User: My target is a TonB family C-terminal domain-containing protein from Opitutus sp. GAS368. How does this minibinder sit on it?
Target: MPRNPSPGVGLTVVLLSAAGCRHVPPPDTGASSFVVVEAQRVASDKVIVGDVGEPSAAKYSEDFRQAVPLKATVVLPVYPAKALKAKAGRATVGVQVTVDTAGRVTDIGPSLLTYNTPGPYAEDFHEAVRVAVRQWRFAPAEILQMETARSGDFTYQRIARSTKTETKLDLAFTFTASGGVETWK
Starting design: MSQTLREIRELSKEFLKNATEEEKAELNEVKKELLDTVKEANQGPTEKTMREAEEPRDKVRAMVERQRAQ

Structure prediction before any mutation:
Amino acid sequence: MPRNPSPGVGLTVVLLSAAGCRHVPPPDTGASSFVVVEAQRVASDKVIVGDVGEPSAAKYSEDFRQAVPLKATVVLPVYPAKALKAKAGRATVGVQVTVDTAGRVTDIGPSLLTYNTPGPYAEDFHEAVRVAVRQWRFAPAEILQMETARSGDFTYQRIARSTKTETKLDLAFTFTASGGVETWK
Amino acid sequence: MSQTLREIRELSKEFLKNATEEEKAELNEVKKELLDTVKEANQGPTEKTMREAEEPRDKVRAMVERQRAQ
Repeated sequence: MPRNPSPGVGLTVVLLSAAGCRHVPPPDTGASSFVVVEAQRVASDKVIVGDVGEPSAAKYSEDFRQAVPLKATVVLPVYPAKALKAKAGRATVGVQVTVDTAGRVTDIGPSLLTYNTPGPYAEDFHEAVRVAVRQWRFAPAEILQMETARSGDFTYQRIARSTKTETKLDLAFTFTASGGVETWK
Repeated sequence: MSQTLREIRELSKEFLKNATEEEKAELNEVKKELLDTVKEANQGPTEKTMREAEEPRDKVRAMVERQRAQ
């Protein structure tokens, strides 16, 4: 059995570590890129107050830390062959991704926040995004229960407890047929 | 920004319940403006980019109001 060439070992952290983590698509397909449009699971400060008379009873709050894609798992969508042959050009696709408490993608649906390029290949572009994004893994979102702590004469906030939670986030992908790399625009 | 985006999401959801194909296309063009603002904000949010996101929000709100008046 001949040894396969080492995949992507030439990619350096400086050059395209994020792109290397994203598994750059085949060279003849053009490029795609994405931007996080909106990450939403609201964690507001929720003051849990049982009794108003005790200042310590009002020291609890919640914060939210959104899921973050794990760079090593970020595979970029491949420009659909049918659309490329038809010279469909630039396309934008938006999706809403549901991420569970293990950081796994459990749903990829339409986004209410993003532009979608209309046309006969719109579904092909959406499918390319779904094929790529279902391979992603995330650091899961967390609800952080904050507490006020004291050190000498000053107070500061610290994390008393963190809980992983399901979340949704919206992504917009841009495809270009020329092989150009879109900066996050 | 995230409060403005949440408002846009809710207004879009309401608008799309009974949207015609023409109305869907109109909303899609407003979303194009929003995406441009989001991309700019991702390079470094400013007071300008945060206020710029309010314009698409206001457009979608006006679209919902027009739809209800029909």

Model: Every structure and binding effect here is computed, not measured. Binder helices 1 and 2 flank the target loop from L112 to N116. Binder R9 forms salt bridges with target E38 and D170, while helix 2 also reaches target V37, A172 and W184.

User: Can a design with R to Y at position 9, K to I at 32 and K to Q at 39 out-bind this parent sequence? Besides R9's bridges, K32 touches target Y115, and K39 target T174 and W184.

Model: No, it is predicted to fall far short, with no reliable pose. Tyrosine cannot form salt bridges, which may contribute.

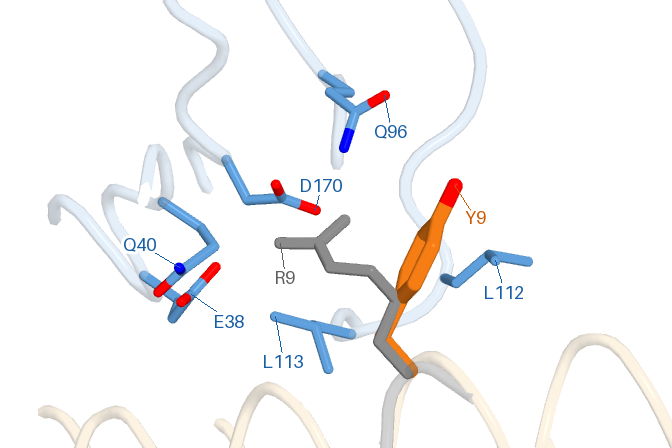
R to Y at position 9, overlaid on the parent pose near target E38 and D170, with old side chains gray, new ones orange and target residues blue. These views use one predicted model apiece and draw its polar contacts as dashes; only those that persist from model to model count as bonds in the text.

User: I'm curious whether K to I at position 13, L to A at 16 and V to M at 38 hold the target more firmly. K13 and, faintly, L16 touch target L112; V38 meets target V37.

Model: No, far less firmly in the prediction, and docking is uncertain. Methionine might crowd target V37.

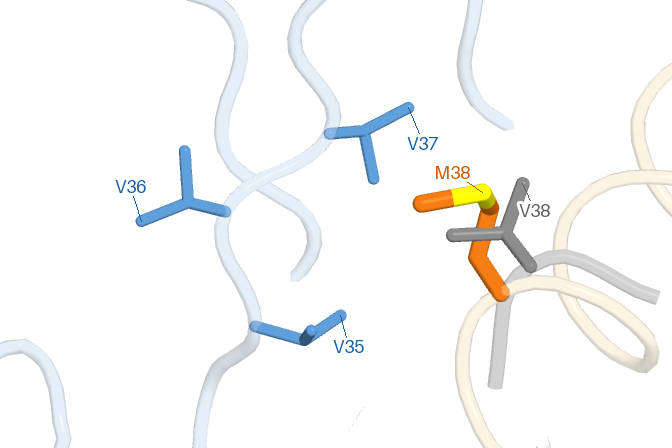
V to M at position 38, near target V35, V36 and V37.

User: Tell me plainly whether R to K at position 9, S to G at 12 and E to Q at 29 help or harm. R9 also touches target L112 and L113; S12 grazes target L112, and E29 target Y115.

Model: They harm predicted binding. K9 keeps both bridges but leaves target L112, G12 and Q29 make no lasting contact, and binder K31's hydrogen bond shifts from target L112 to S111. Charge alone seems insufficient.

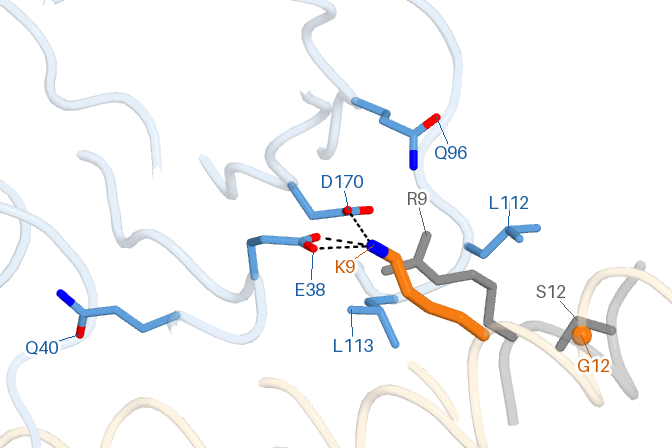
R to K at position 9 and S to G at 12, near target E38, L112 and D170.

User: Can N to F at position 28, K to L at 32 and L to S at 35 beat the parent? N28 hydrogen-bonds to target N116's backbone, N28 and K32 touch target Y115, and L35 meets target A172.

Model: No, predicted binding is far weaker, with no dependable placement. Phenylalanine cannot make that bond, and serine offers little packing.

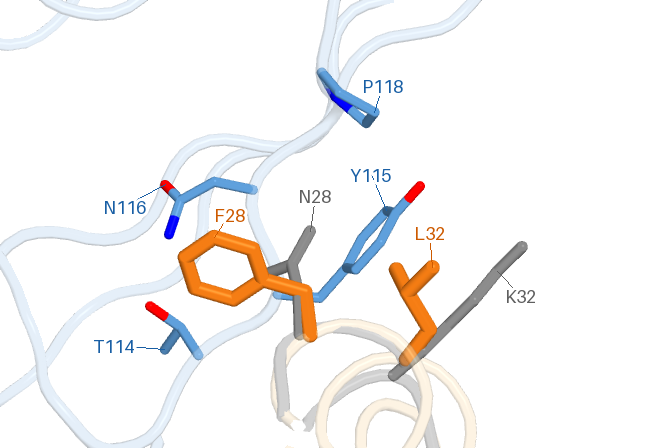
N to F at position 28 and K to L at 32, overlaid near target Y115 and N116.

User: Do L to M at position 5, N to D at 28 and K to H at 31 tighten the grip? L5 touches target E38, N28 bonds to target N116, and K31 lies along target L112 to T114.

Model: No, the modelled grip loosens. H31 bonds to the target backbone at L112 and T114, but M5 only brushes target V37 and L113. D28 loses the N116 bond, perhaps because aspartate lacks a donor.

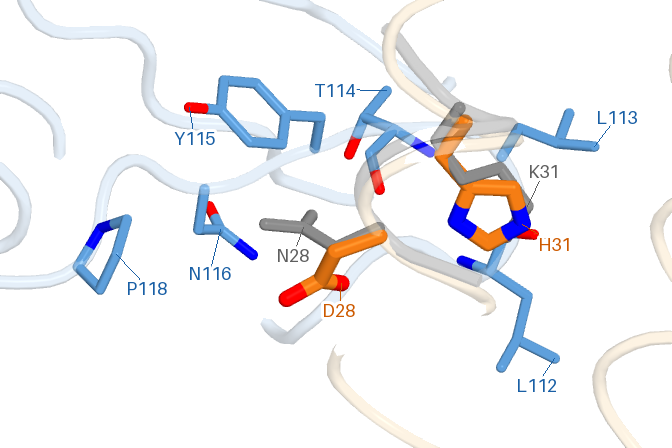
K to H at position 31 and N to D at 28, beside target L112 to N116.

User: Do L to N at position 5, R to Q at 6 and R to Q at 9 help or harm? All three touch target E38, R6 only lightly.

Model: They greatly harm predicted binding, leaving the pose unresolved. Removing two positive charges beside an acidic patch is a plausible cause.

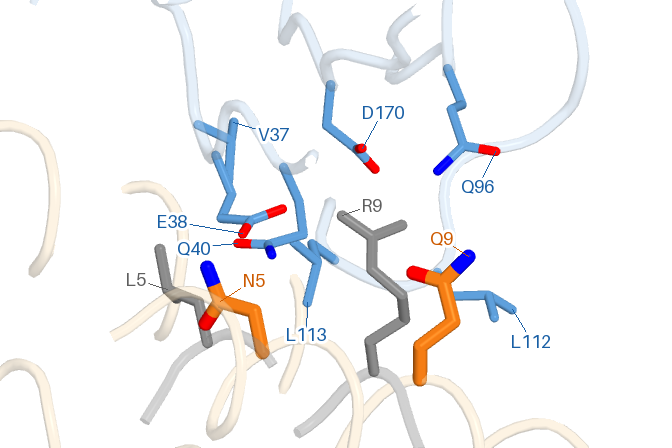
R to Q at position 9 and L to N at 5, overlaid near target E38 and D170.

User: Can S to A at position 12, K to R at 31 and N to Q at 42 out-bind the parent? S12 grazes target L112, K31 bonds to its backbone, and N42 grazes target V35 and V36.

Model: Yes, they are predicted to, and this becomes the parent sequence. A12 still grazes target L112. R31 keeps its bond and adds packing on target Y115, while Q42 hydrogen-bonds to target V36's backbone. Longer reach may help, though neither mutation is tested alone.

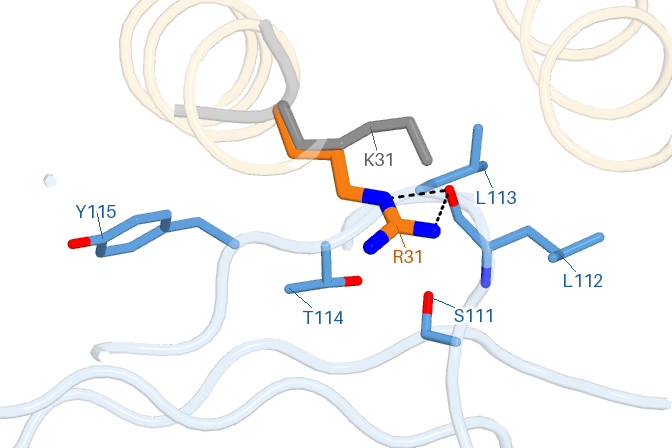
K to R at position 31, beside target L112 to Y115.

User: Is the target held more firmly with S to D at position 2, A to E at 12 and K to M at 13? S2 skims target E38; the others touch target L112.

Model: No, far less firmly by prediction, without a trustworthy pose. The added acids may suit neither acidic E38 nor nonpolar L112.

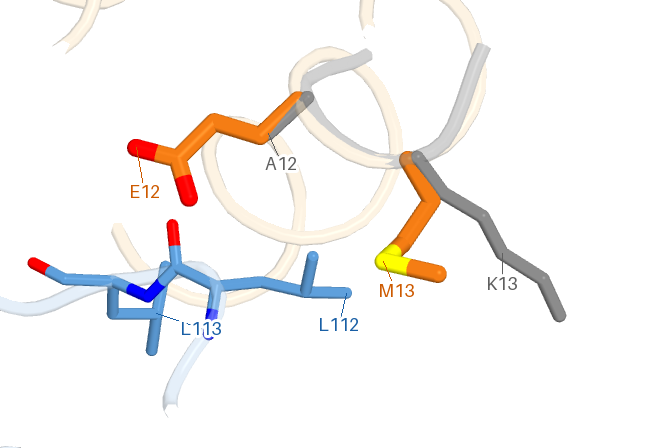
K to M at position 13 and A to E at 12, overlaid near target L112 and L113.

User: Plainly, do N to Q at position 28, K to R at 39 and Q to R at 42 help? N28 and Q42 bond to target backbone; K39 now just skims target T174.

Model: They do great harm to computed binding, and no clear pose emerges. Those bonds may need particular side-chain lengths.

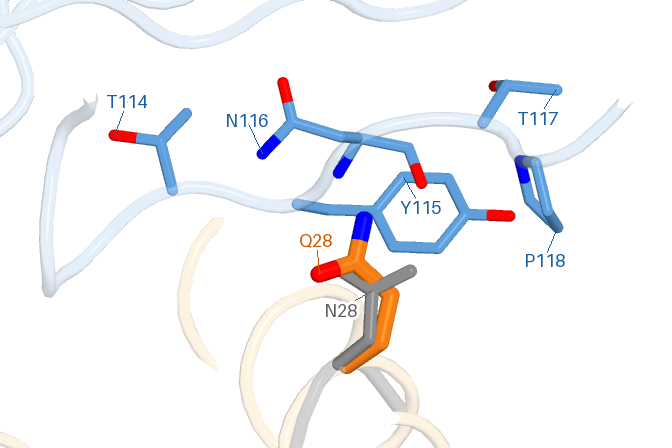
N to Q at position 28, overlaid near target Y115 and N116.

User: Can L to T at position 5, K to N at 32 and Q to I at 42 outdo the parent? They currently meet target E38, Y115 and V36, respectively.

Model: No, they are predicted to fall far short, with placement uncertain. Isoleucine's side chain cannot hydrogen-bond to V36, one possible cost.

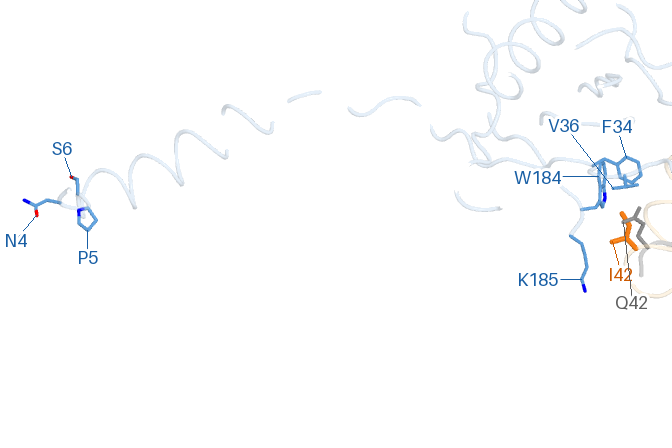
Q to I at position 42, near target V36 and W184.

User: I wonder whether K to I at position 39, T to S at 46 and P to H at 56 bind more firmly. K39 skims target T174; the others have no lasting contact.

Model: Yes, more firmly in the model, making this the parent sequence. I39 rests against target W184, a natural partner for a nonpolar side chain. S46 and H56 make no stable contact, but could contribute indirectly.

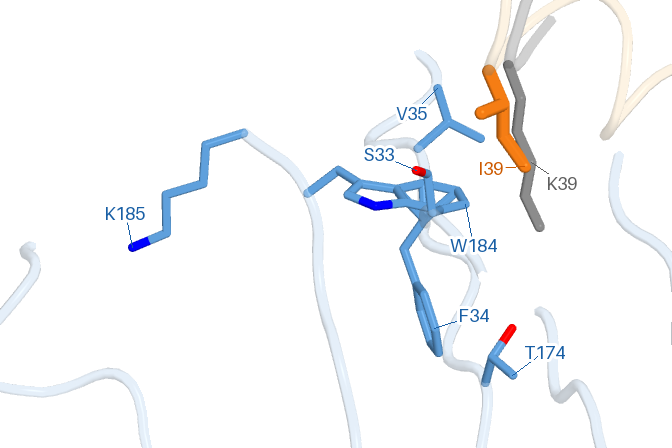
K to I at position 39, near target T174 and W184.

User: Do L to K at position 5, R to L at 31 and I to F at 39 help or harm? L5 now grazes target V37 and L113, R31 spans target L112 to Y115, and I39 meets target W184.

Model: They harm predicted binding greatly. K5 bonds to target V37's backbone, but L31 retains only target L113, and F39 trades target W184 for V35. Binder R9 and L35 also lose packing. These losses probably outweigh the new bond.

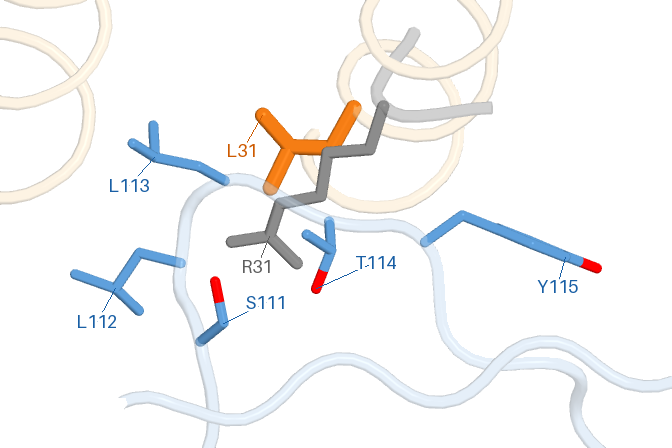
R to L at position 31, beside target L112 to Y115.

User: Can R to K at position 9, R to Q at 31 and K to I at 32 bind better? R9 now bridges only to target D170; R31 and K32 share target Y115.

Model: No, predicted binding is much weaker, with no settled pose. Shortening both arginines may cost reach.

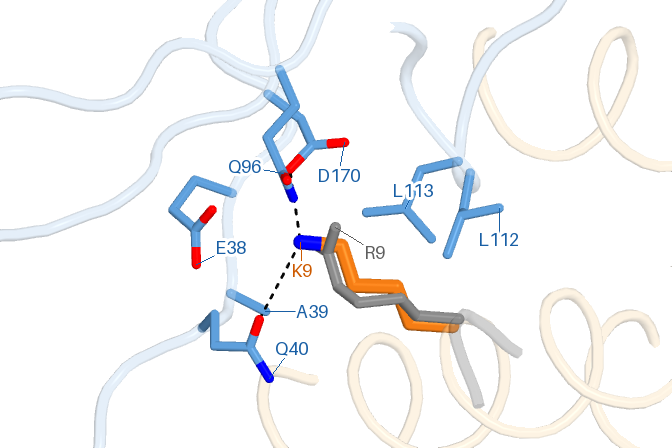
R to K at position 9, near target E38, L113 and D170.

User: Is binding firmer with E to V at position 10, K to E at 13 and R to P at 31? E10 has no regular partner, K13 touches target L112, and R31 bonds to its backbone.

Model: No, it is expected to be far weaker. V10 stays unengaged and E13 keeps target L112, but P31 loses the bond and target Y115. Binder A12 and L16 gain packing while R9 loses some. Proline may also distort helix 2.

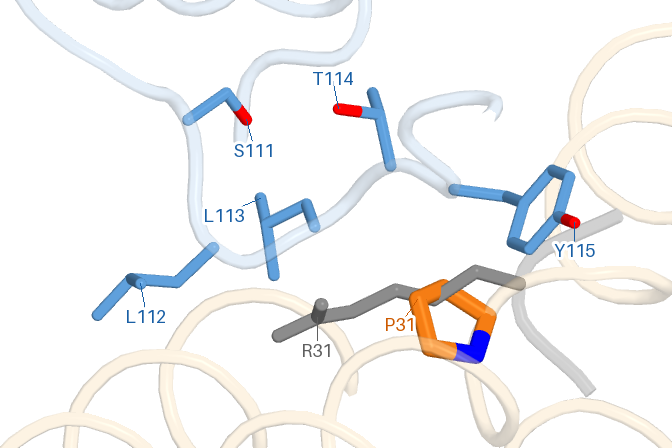
R to P at position 31, beside target L112 to Y115.

User: Tell me whether L to F at position 5, R to I at 9 and V to M at 38 help or harm. L5 and V38 touch target V37; R9 bridges to target D170.

Model: They badly harm modelled binding, and docking is unreliable. Isoleucine cannot pair with D170, and the two larger residues might crowd V37.

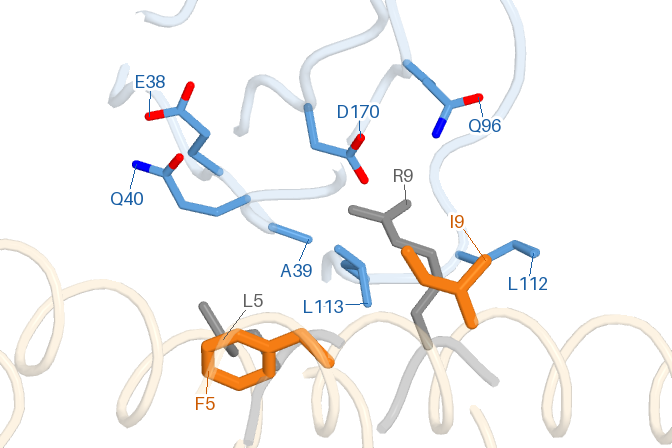
R to I at position 9 and L to F at 5, near target E38, L113 and D170.

User: Can F to L at position 15, I to K at 39 and H to V at 56 beat the parent? Only I39 steadily touches the target, at W184.

Model: No, they fall short in the prediction. K39 still meets W184, L15 and V56 stay unengaged, and binder L34 and Q43 gain contacts with target L113 and K185. The contacts don't explain the decline.

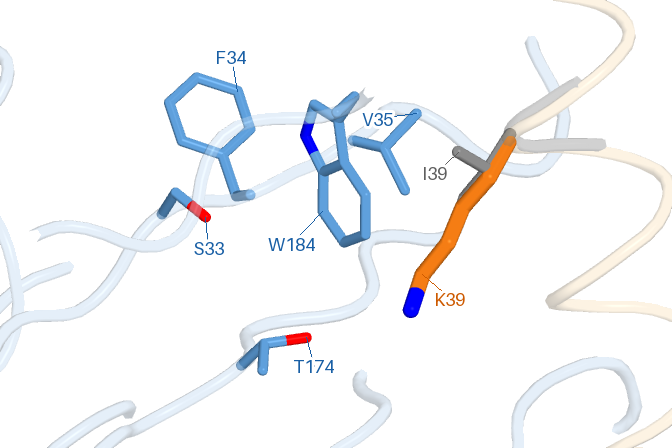
I to K at position 39, near target W184.

User: Do K to Q at position 13, L to Q at 16 and L to R at 34 give a firmer hold? K13 touches target L112, L16 grazes it, and L34 grazes target L113.

Model: No, a far weaker one is predicted, with no convincing pose. Polar replacements may disturb the nonpolar surroundings of these target leucines.

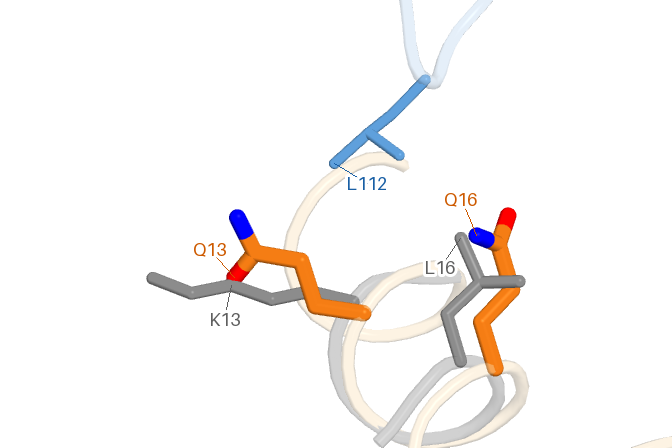
K to Q at position 13 and L to Q at 16, near target L112.

User: Which design is best overall?

Model: The one carrying A12, R31, I39, Q42, S46 and H56. It is predicted to bind far better than the start, with a confidently modelled interface.
Final design: MSQTLREIRELAKEFLKNATEEEKAELNEVRKELLDTVIEAQQGPSEKTMREAEEHRDKVRAMVERQRAQ

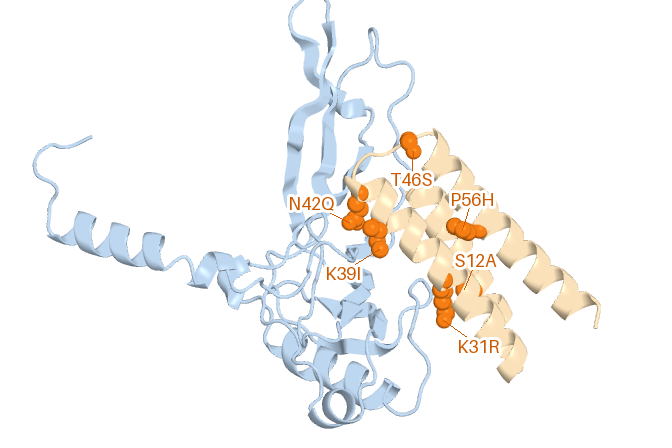
The final complex, with the target pale blue, the binder pale orange and mutated side chains as orange spheres.

User: What does this target want from a binder?

Model: The predictions favor long, positive side chains at binder positions 9 and 31: R9 pairs with target D170, and R31 follows target L112 to Y115. Binder amides N28 and Q42 suit the target backbone at N116 and V36. Binder I8, L35, V38 and I39 supply nonpolar packing against target L113, A172, V37 and W184, while binder K13 and K32 rest on target L112 and Y115.

The predictions discourage replacing either arginine, putting proline in helix 2, and giving up those backbone bonds. Mutations always come in groups here, so each individual preference remains an inference.